Tuning the side chains of a nanobody against ParM

This site on ParM, a chromosome segregation protein from Enterobacteriaceae, posed a problem of mixed chemistry. Its helices and loops presented greasy side chains among charged and polar groups, so a binder had to cover the former without stripping the latter of hydrogen-bond partners.

ParM target sequence: MNNANMLEDGTEHRLERFSRIQKDALVLLLLCKEKGTAIVPFTRLLGFINSVPDCQVVAESNLRKSLKTLQQNGYVWKYRNKNDLTVSFELTSSGELQATSFRVRRLEAWGQADE

Starting nanobody sequence: QLQLQESGPGLVKPSETLSLTCTVSGGSISGSSHNDGWIRQPPGKGLEWIGHILGDELTIYNPSLENRVTISVDTSKNQFSLKLSSVTAADTAVYYCARHITDIRRGTSRTVRGQGTLVTVSS

The two are predicted to dock like this:
Amino acid sequence: MNNANMLEDGTEHRLERFSRIQKDALVLLLLCKEKGTAIVPFTRLLGFINSVPDCQVVAESNLRKSLKTLQQNGYVWKYRNKNDLTVSFELTSSGELQATSFRVRRLEAWGQADE
Amino acid sequence: QLQLQESGPGLVKPSETLSLTCTVSGGSISGSSHNDGWIRQPPGKGLEWIGHILGDELTIYNPSLENRVTISVDTSKNQFSLKLSSVTAADTAVYYCARHITDIRRGTSRTVRGQGTLVTVSS
């Protein structure tokens, strides 16, 4: 009697649509992982997402909301450091697959923002 | 005031590596909420981004070039650089270094770009 595992695997980890902020966050986490940093502090991720060549500034509250949705749907792990209360994020296996599917298109979009 | 200046050879032979340096003055290369990067404009064509360093550590590259491009930082010299390997005539372009700066609190951004340097790939 293990329907809970099947339902959790099938339904709780899937978004039908991703916002631009969610796609960019996933791809940035993937790029960090490729460089050897799998666990990324929120403040670093906020800096990265506002550094991509895109005219749209991302507010702290919007990134927090986007990451909460990604975490609730199984695309990222959230970590909290007990000593300084730093919050950090890491891709799950599903998050890595999804980030990989967005990687090329997001890089191209970032490049075209200056045109 | 913040200024960016390209330097490097203007002539590169086919199959060799194009190498350029951008010197940053009036600002630090270290930090967050900015990216430093390279763009180019081939003769008679539009601008094409090459790659960016987000903050001073995370690099992103144009997928069409990513297997040939390396962008790196030398914080001691306040410089960042471009290496593009295995060049052909199609890599002839004016190359610009640039910085995109975001002020999250004000919700604003701005770009500072160098004057550009022509690099010709020819035998």

All structures were predicted, and all binding outcomes were computed from their interfaces rather than measured. Each step compared one mutation with the baseline, the best design up to that point. Residues were numbered sequentially along each chain.

With G107A introduced in CDR3, the predicted affinity for ParM fell sharply. Glycine had only grazed target V57, yet the alanine variant could not be placed reliably. So faint a contact did not explain the loss, though the loop may have needed glycine's backbone freedom.

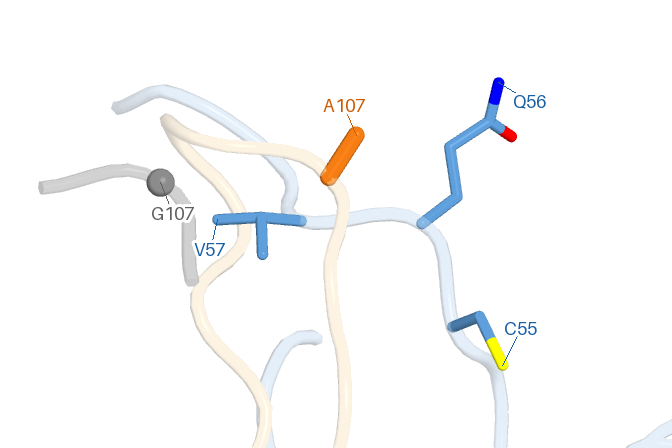
G107A overlaid on the earlier pose near target C55, Q56 and V57, with the old side chain gray, the new one orange and target residues blue. These views use one predicted model apiece and draw its polar contacts as dashes; the description keeps to bonds found in a majority of the models.

In simulations of the complex, the D56Y variant bound about as favorably as the baseline. Neither the acid nor the aromatic ring made a lasting contact from this CDR2 position, which probably explained the tolerance. Aspartate stayed.

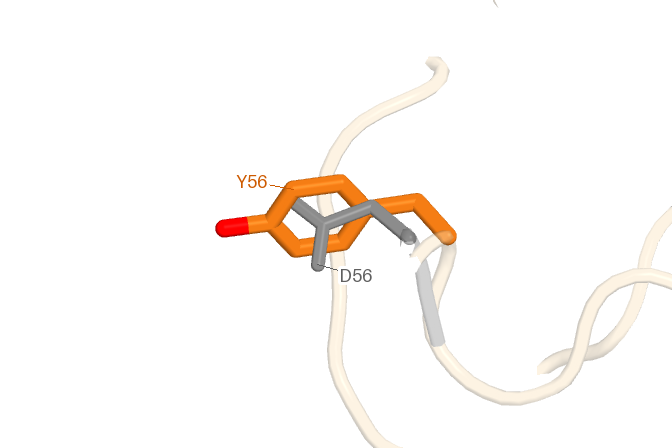
D56Y, with no target residue close enough to draw.

In this binder, I60V reduced predicted binding. The CDR2 isoleucine had rested against target L31, L107 and W110, whereas valine, one carbon smaller, reached only W110. The binder also shifted, separating its E57 from target F48 and its T102 from target V57. Valine seemed too small for this hydrophobic patch.

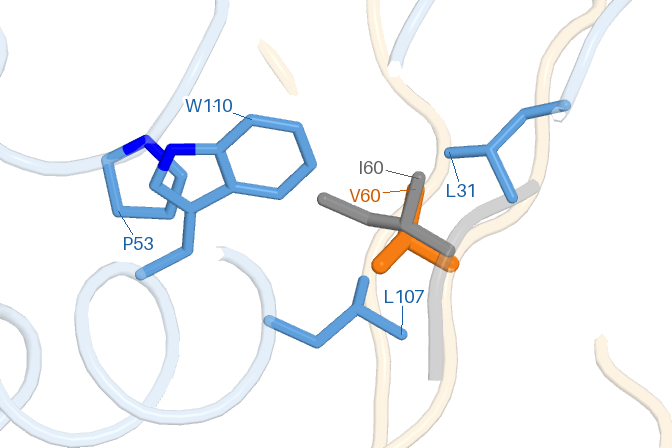
I60V with target L31, P53, L107 and W110.

With L54N in CDR2, the computed affinity dropped steeply. Leucine had nestled against target F48, S51 and V52, while asparagine left no dependable model of the complex. An amide of similar size was presumably a poor match for these largely nonpolar neighbors.

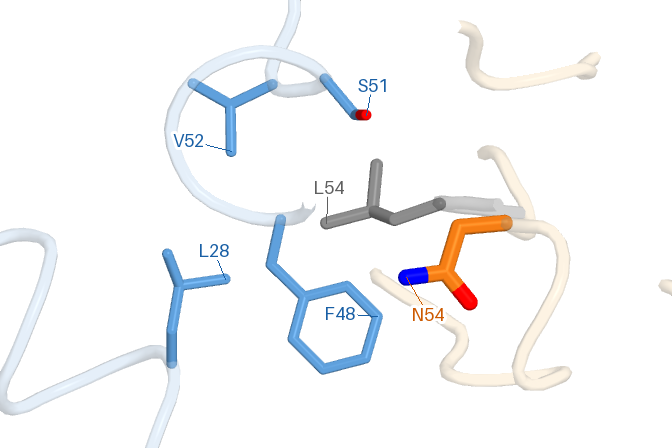
L54N overlaid on the earlier pose, with target L28, F48, S51 and V52.

In simulations, the I60N variant bound far less favorably than the baseline. Isoleucine's contacts with target L31, L107 and W110 gave way to an uncertain placement. Taken with valine, this suggested that shrinking the side chain was costly and making it polar was costlier still.

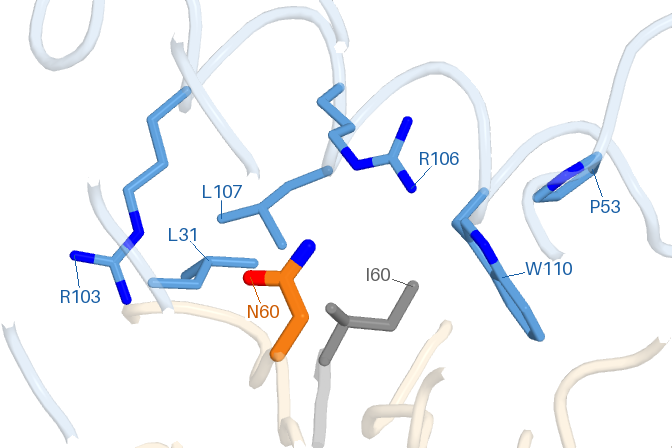
I60N with target residues including L31, L107 and W110.

E57Y did not appreciably alter predicted binding. The CDR2 glutamate had formed a salt bridge with target R44 and leaned on F48. Tyrosine gave up the bridge but still touched target F48, lay against target K35, and hydrogen-bonded to that lysine's backbone and to target T37. The exchange appeared roughly even, and glutamate was retained.

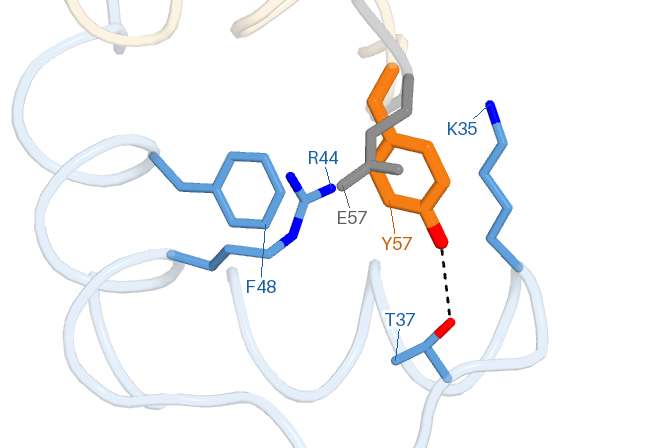
E57Y with target K35, T37, R44 and F48.

With E57D introduced, the expected affinity held steady. The shorter acid preserved the salt bridge to target R44 but no longer reached F48. Between them, the two mutations here implied that neither interaction was indispensable alone.

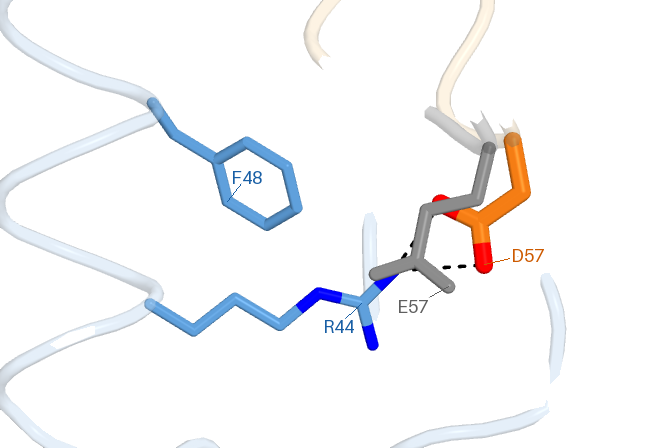
E57D with target R44 and F48.

The T102S variant was modelled as binding much less favorably than the baseline. This CDR3 threonine had hydrogen-bonded to the backbone of target N50 while fitting against N50 and V57. Serine still offered a hydroxyl, but no convincing complex emerged, pointing to a role for threonine's methyl group in packing or in shaping the loop.

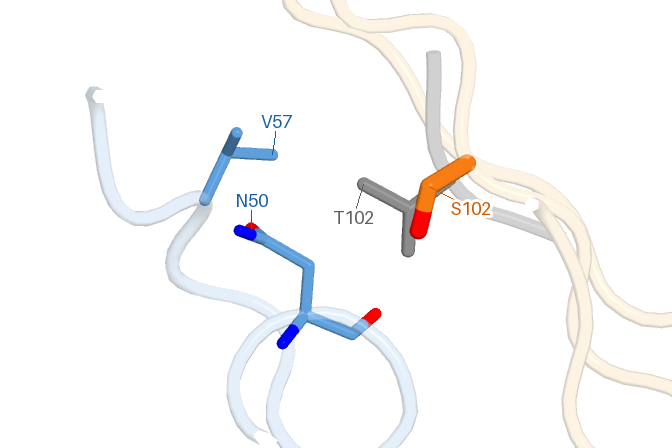
T102S overlaid on the earlier pose, with target N50 and V57.

N35S in CDR1 greatly boosted predicted binding and became the new baseline. Like asparagine, serine touched target S51 and hydrogen-bonded to its backbone. The differences lay elsewhere: binder H100 now met target P53, and binder R113 bonded to the backbone of target D114. The smaller side chain may have let neighboring parts of the binder settle closer while preserving the local bond.

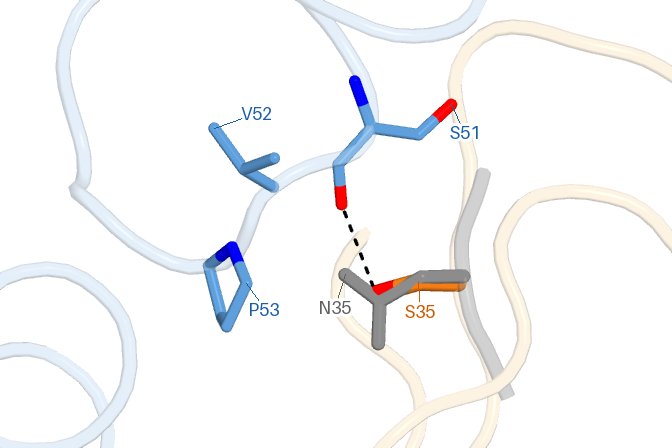
N35S with target S51, V52 and P53.

With S109Q added to this baseline, the computed affinity stayed about level. Serine in CDR3 had only brushed target C55, whereas the longer glutamine hydrogen-bonded to the backbone of target V52. Binder H100 gained a bond to target D114 as binder R113 lost its own. The new bonds brought no clear net benefit, and serine stayed.

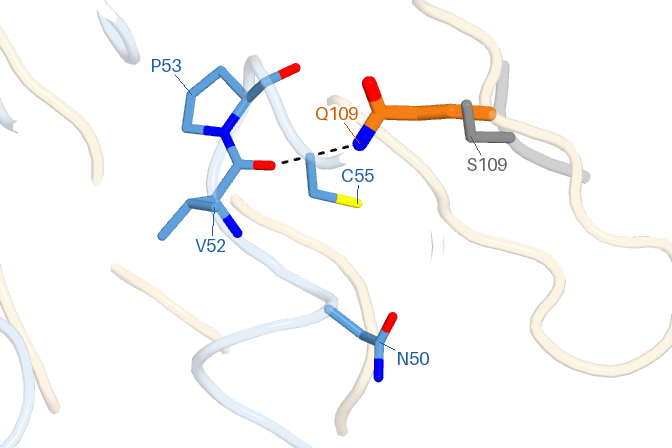
S109Q with target N50, V52, P53 and C55.

In simulations, the I104T variant bound about as well as the baseline. The CDR3 isoleucine had contacted target N50, and threonine contacted both N50 and V57, while the bond from binder R113 to target D114 disappeared. The position seemed able to accept a polar group, but the mutation was not kept.

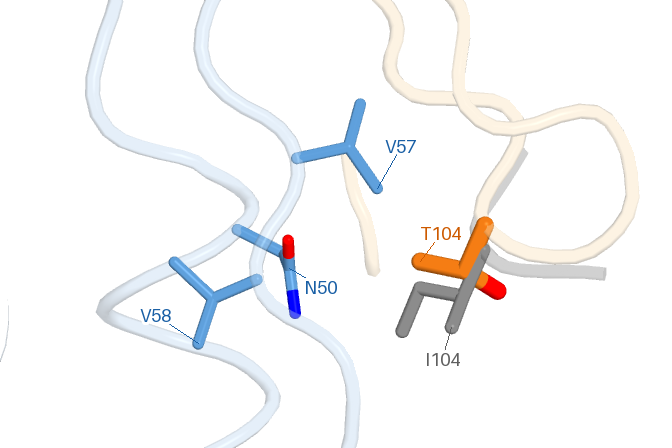
I104T with target N50, V57 and V58.

T102V severely reduced predicted binding. Valine matched threonine's branched shape but lacked a hydroxyl to offer the backbone of target N50, and the variant found no trustworthy placement. Read alongside serine, this suggested that the position needed the hydroxyl and methyl groups together.

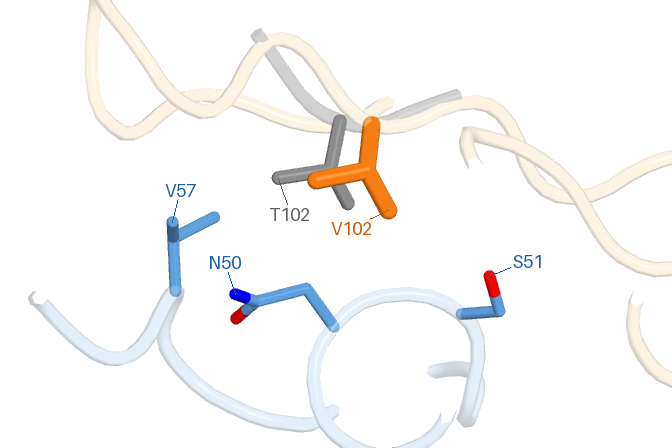
T102V with target N50, S51 and V57.

With S33V introduced in CDR1, the predicted affinity rose, and the mutation joined N35S in the baseline. Serine had made a backbone hydrogen bond with target S51. Valine instead sat against target N50, and binder I104 gained a contact with target L46. The added packing plausibly outweighed the lost bond.

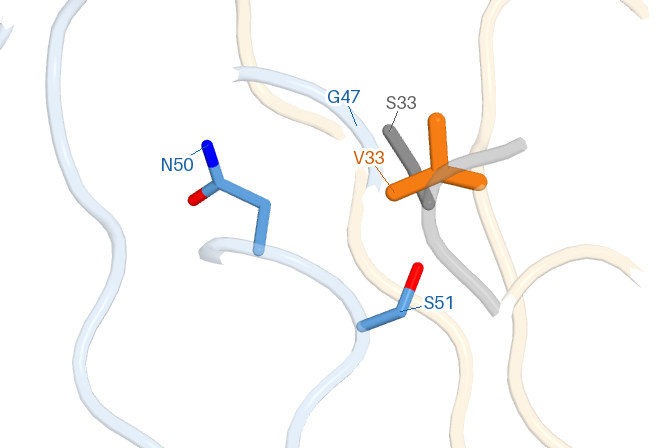
S33V with target G47, N50 and S51.

In the modelled complex, the D103S variant bound about as favorably as the updated baseline. Both side chains merely skimmed target V57, so the negative charge at this CDR3 position apparently contributed little. Aspartate remained.

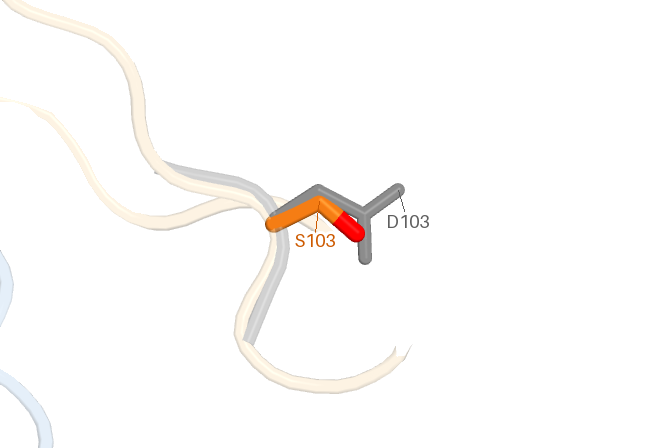
D103S, with no target residue near enough to show.

L58S weakened predicted binding by a wide margin. The CDR2 leucine had covered target L31, C32 and F48, and with serine the binder's position became uncertain. A small polar side chain probably could not stand in for leucine on that hydrophobic surface.

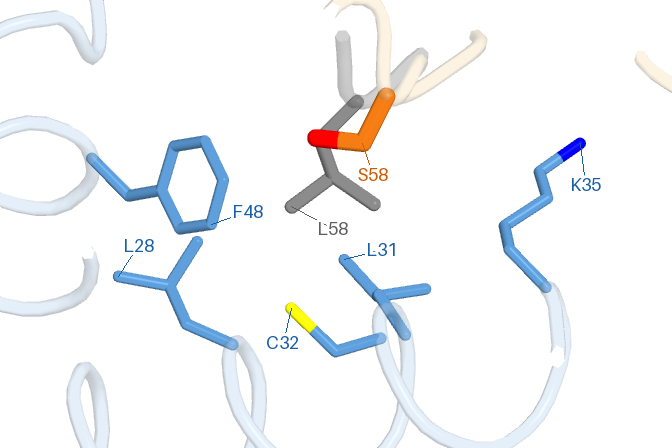
L58S overlaid on the earlier pose, with target residues including L31, C32 and F48.

With Y61R in CDR2, the expected affinity hardly moved. Tyrosine and arginine each made only glancing contact with target L107. A hydrogen bond from binder T59 to target K35 was lost at no evident cost, and the baseline kept tyrosine.

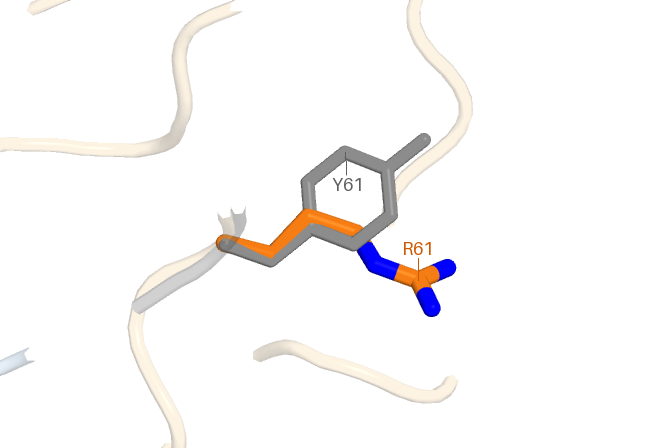
Y61R, with no target residue within drawing distance.

In simulations, the I104L variant roughly matched the baseline. Isoleucine now touched target L46 and N50, while the differently branched leucine touched only N50. The L46 contact therefore looked dispensable, although isoleucine stayed.

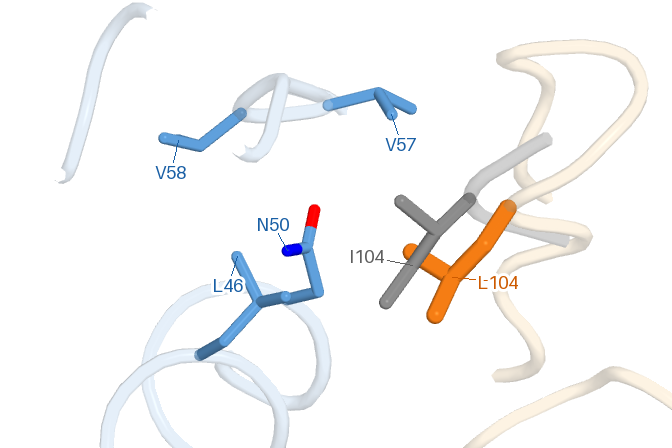
I104L with target L46, N50, V57 and V58.

I104T, repeated with S33V present, again left predicted binding essentially unchanged. Threonine kept the contact with target N50 and lost that with L46, while binder H100 gained a hydrogen bond to the backbone of target D54. This step reinforced the picture of a tolerant position and did not change the baseline.

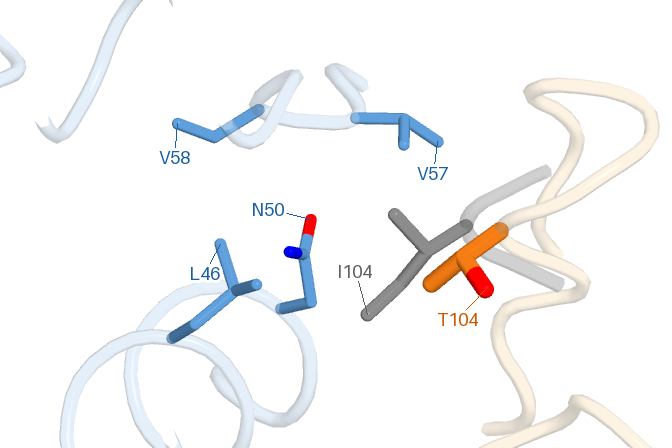
I104T with target L46, N50, V57 and V58.

With L58E introduced, the computed affinity plunged. Leucine's fit against target L31, C32 and F48 was replaced by no credible binding arrangement. Burying a carboxylate there would be expensive, and the similar result with serine suggested that the shared problem was the loss of a nonpolar side chain.

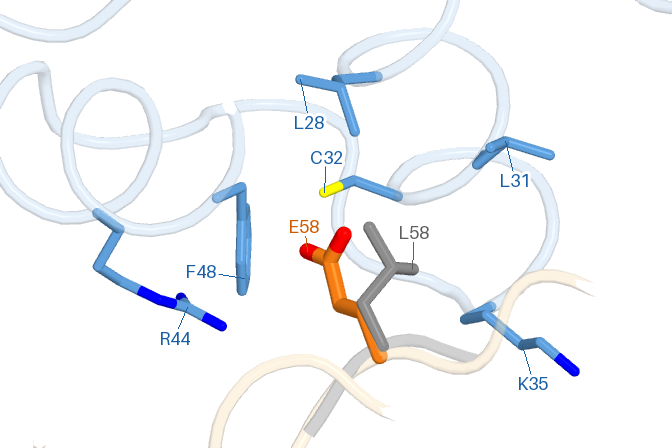
L58E with target residues including L31, C32, K35 and F48.

The best design overall carried S33V and N35S. It was predicted to bind far better than the starting nanobody, and its interface was modelled with confidence.

Final nanobody sequence: QLQLQESGPGLVKPSETLSLTCTVSGGSISGSVHSDGWIRQPPGKGLEWIGHILGDELTIYNPSLENRVTISVDTSKNQFSLKLSSVTAADTAVYYCARHITDIRRGTSRTVRGQGTLVTVSS

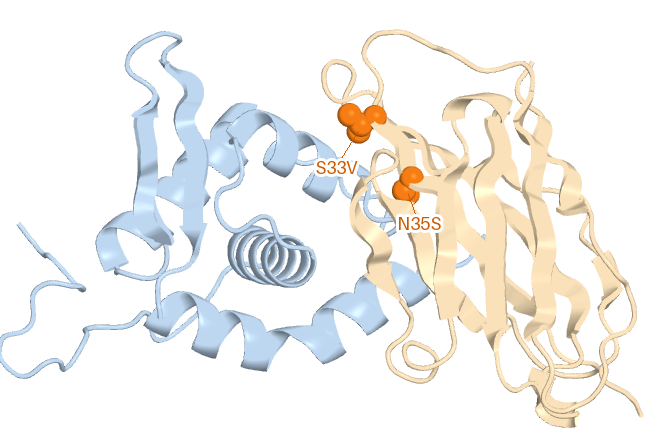
The whole final complex, with ParM pale blue, the nanobody pale orange and the side chains changed from the start as orange spheres.

Taken together, the predictions favored a binder with substantial aliphatic side chains in CDR2: L54 and L58 around target F48, and I60 against target L107 and W110. Along target N50 and S51 they favored compact residues, namely valine at binder position 33 for packing, serine at 35 for a hydrogen bond to the target backbone, and threonine at 102 for both. Binder positions 56, 57, 61, 103, 104 and 109 tolerated the substitutions tried without clear gain. The changes to avoid in the binder, according to the models, were polar or charged side chains at 54, 58 or 60, a shorter one at 60, removal of either the hydroxyl or the methyl of T102, and even the small addition of an alanine side chain at G107.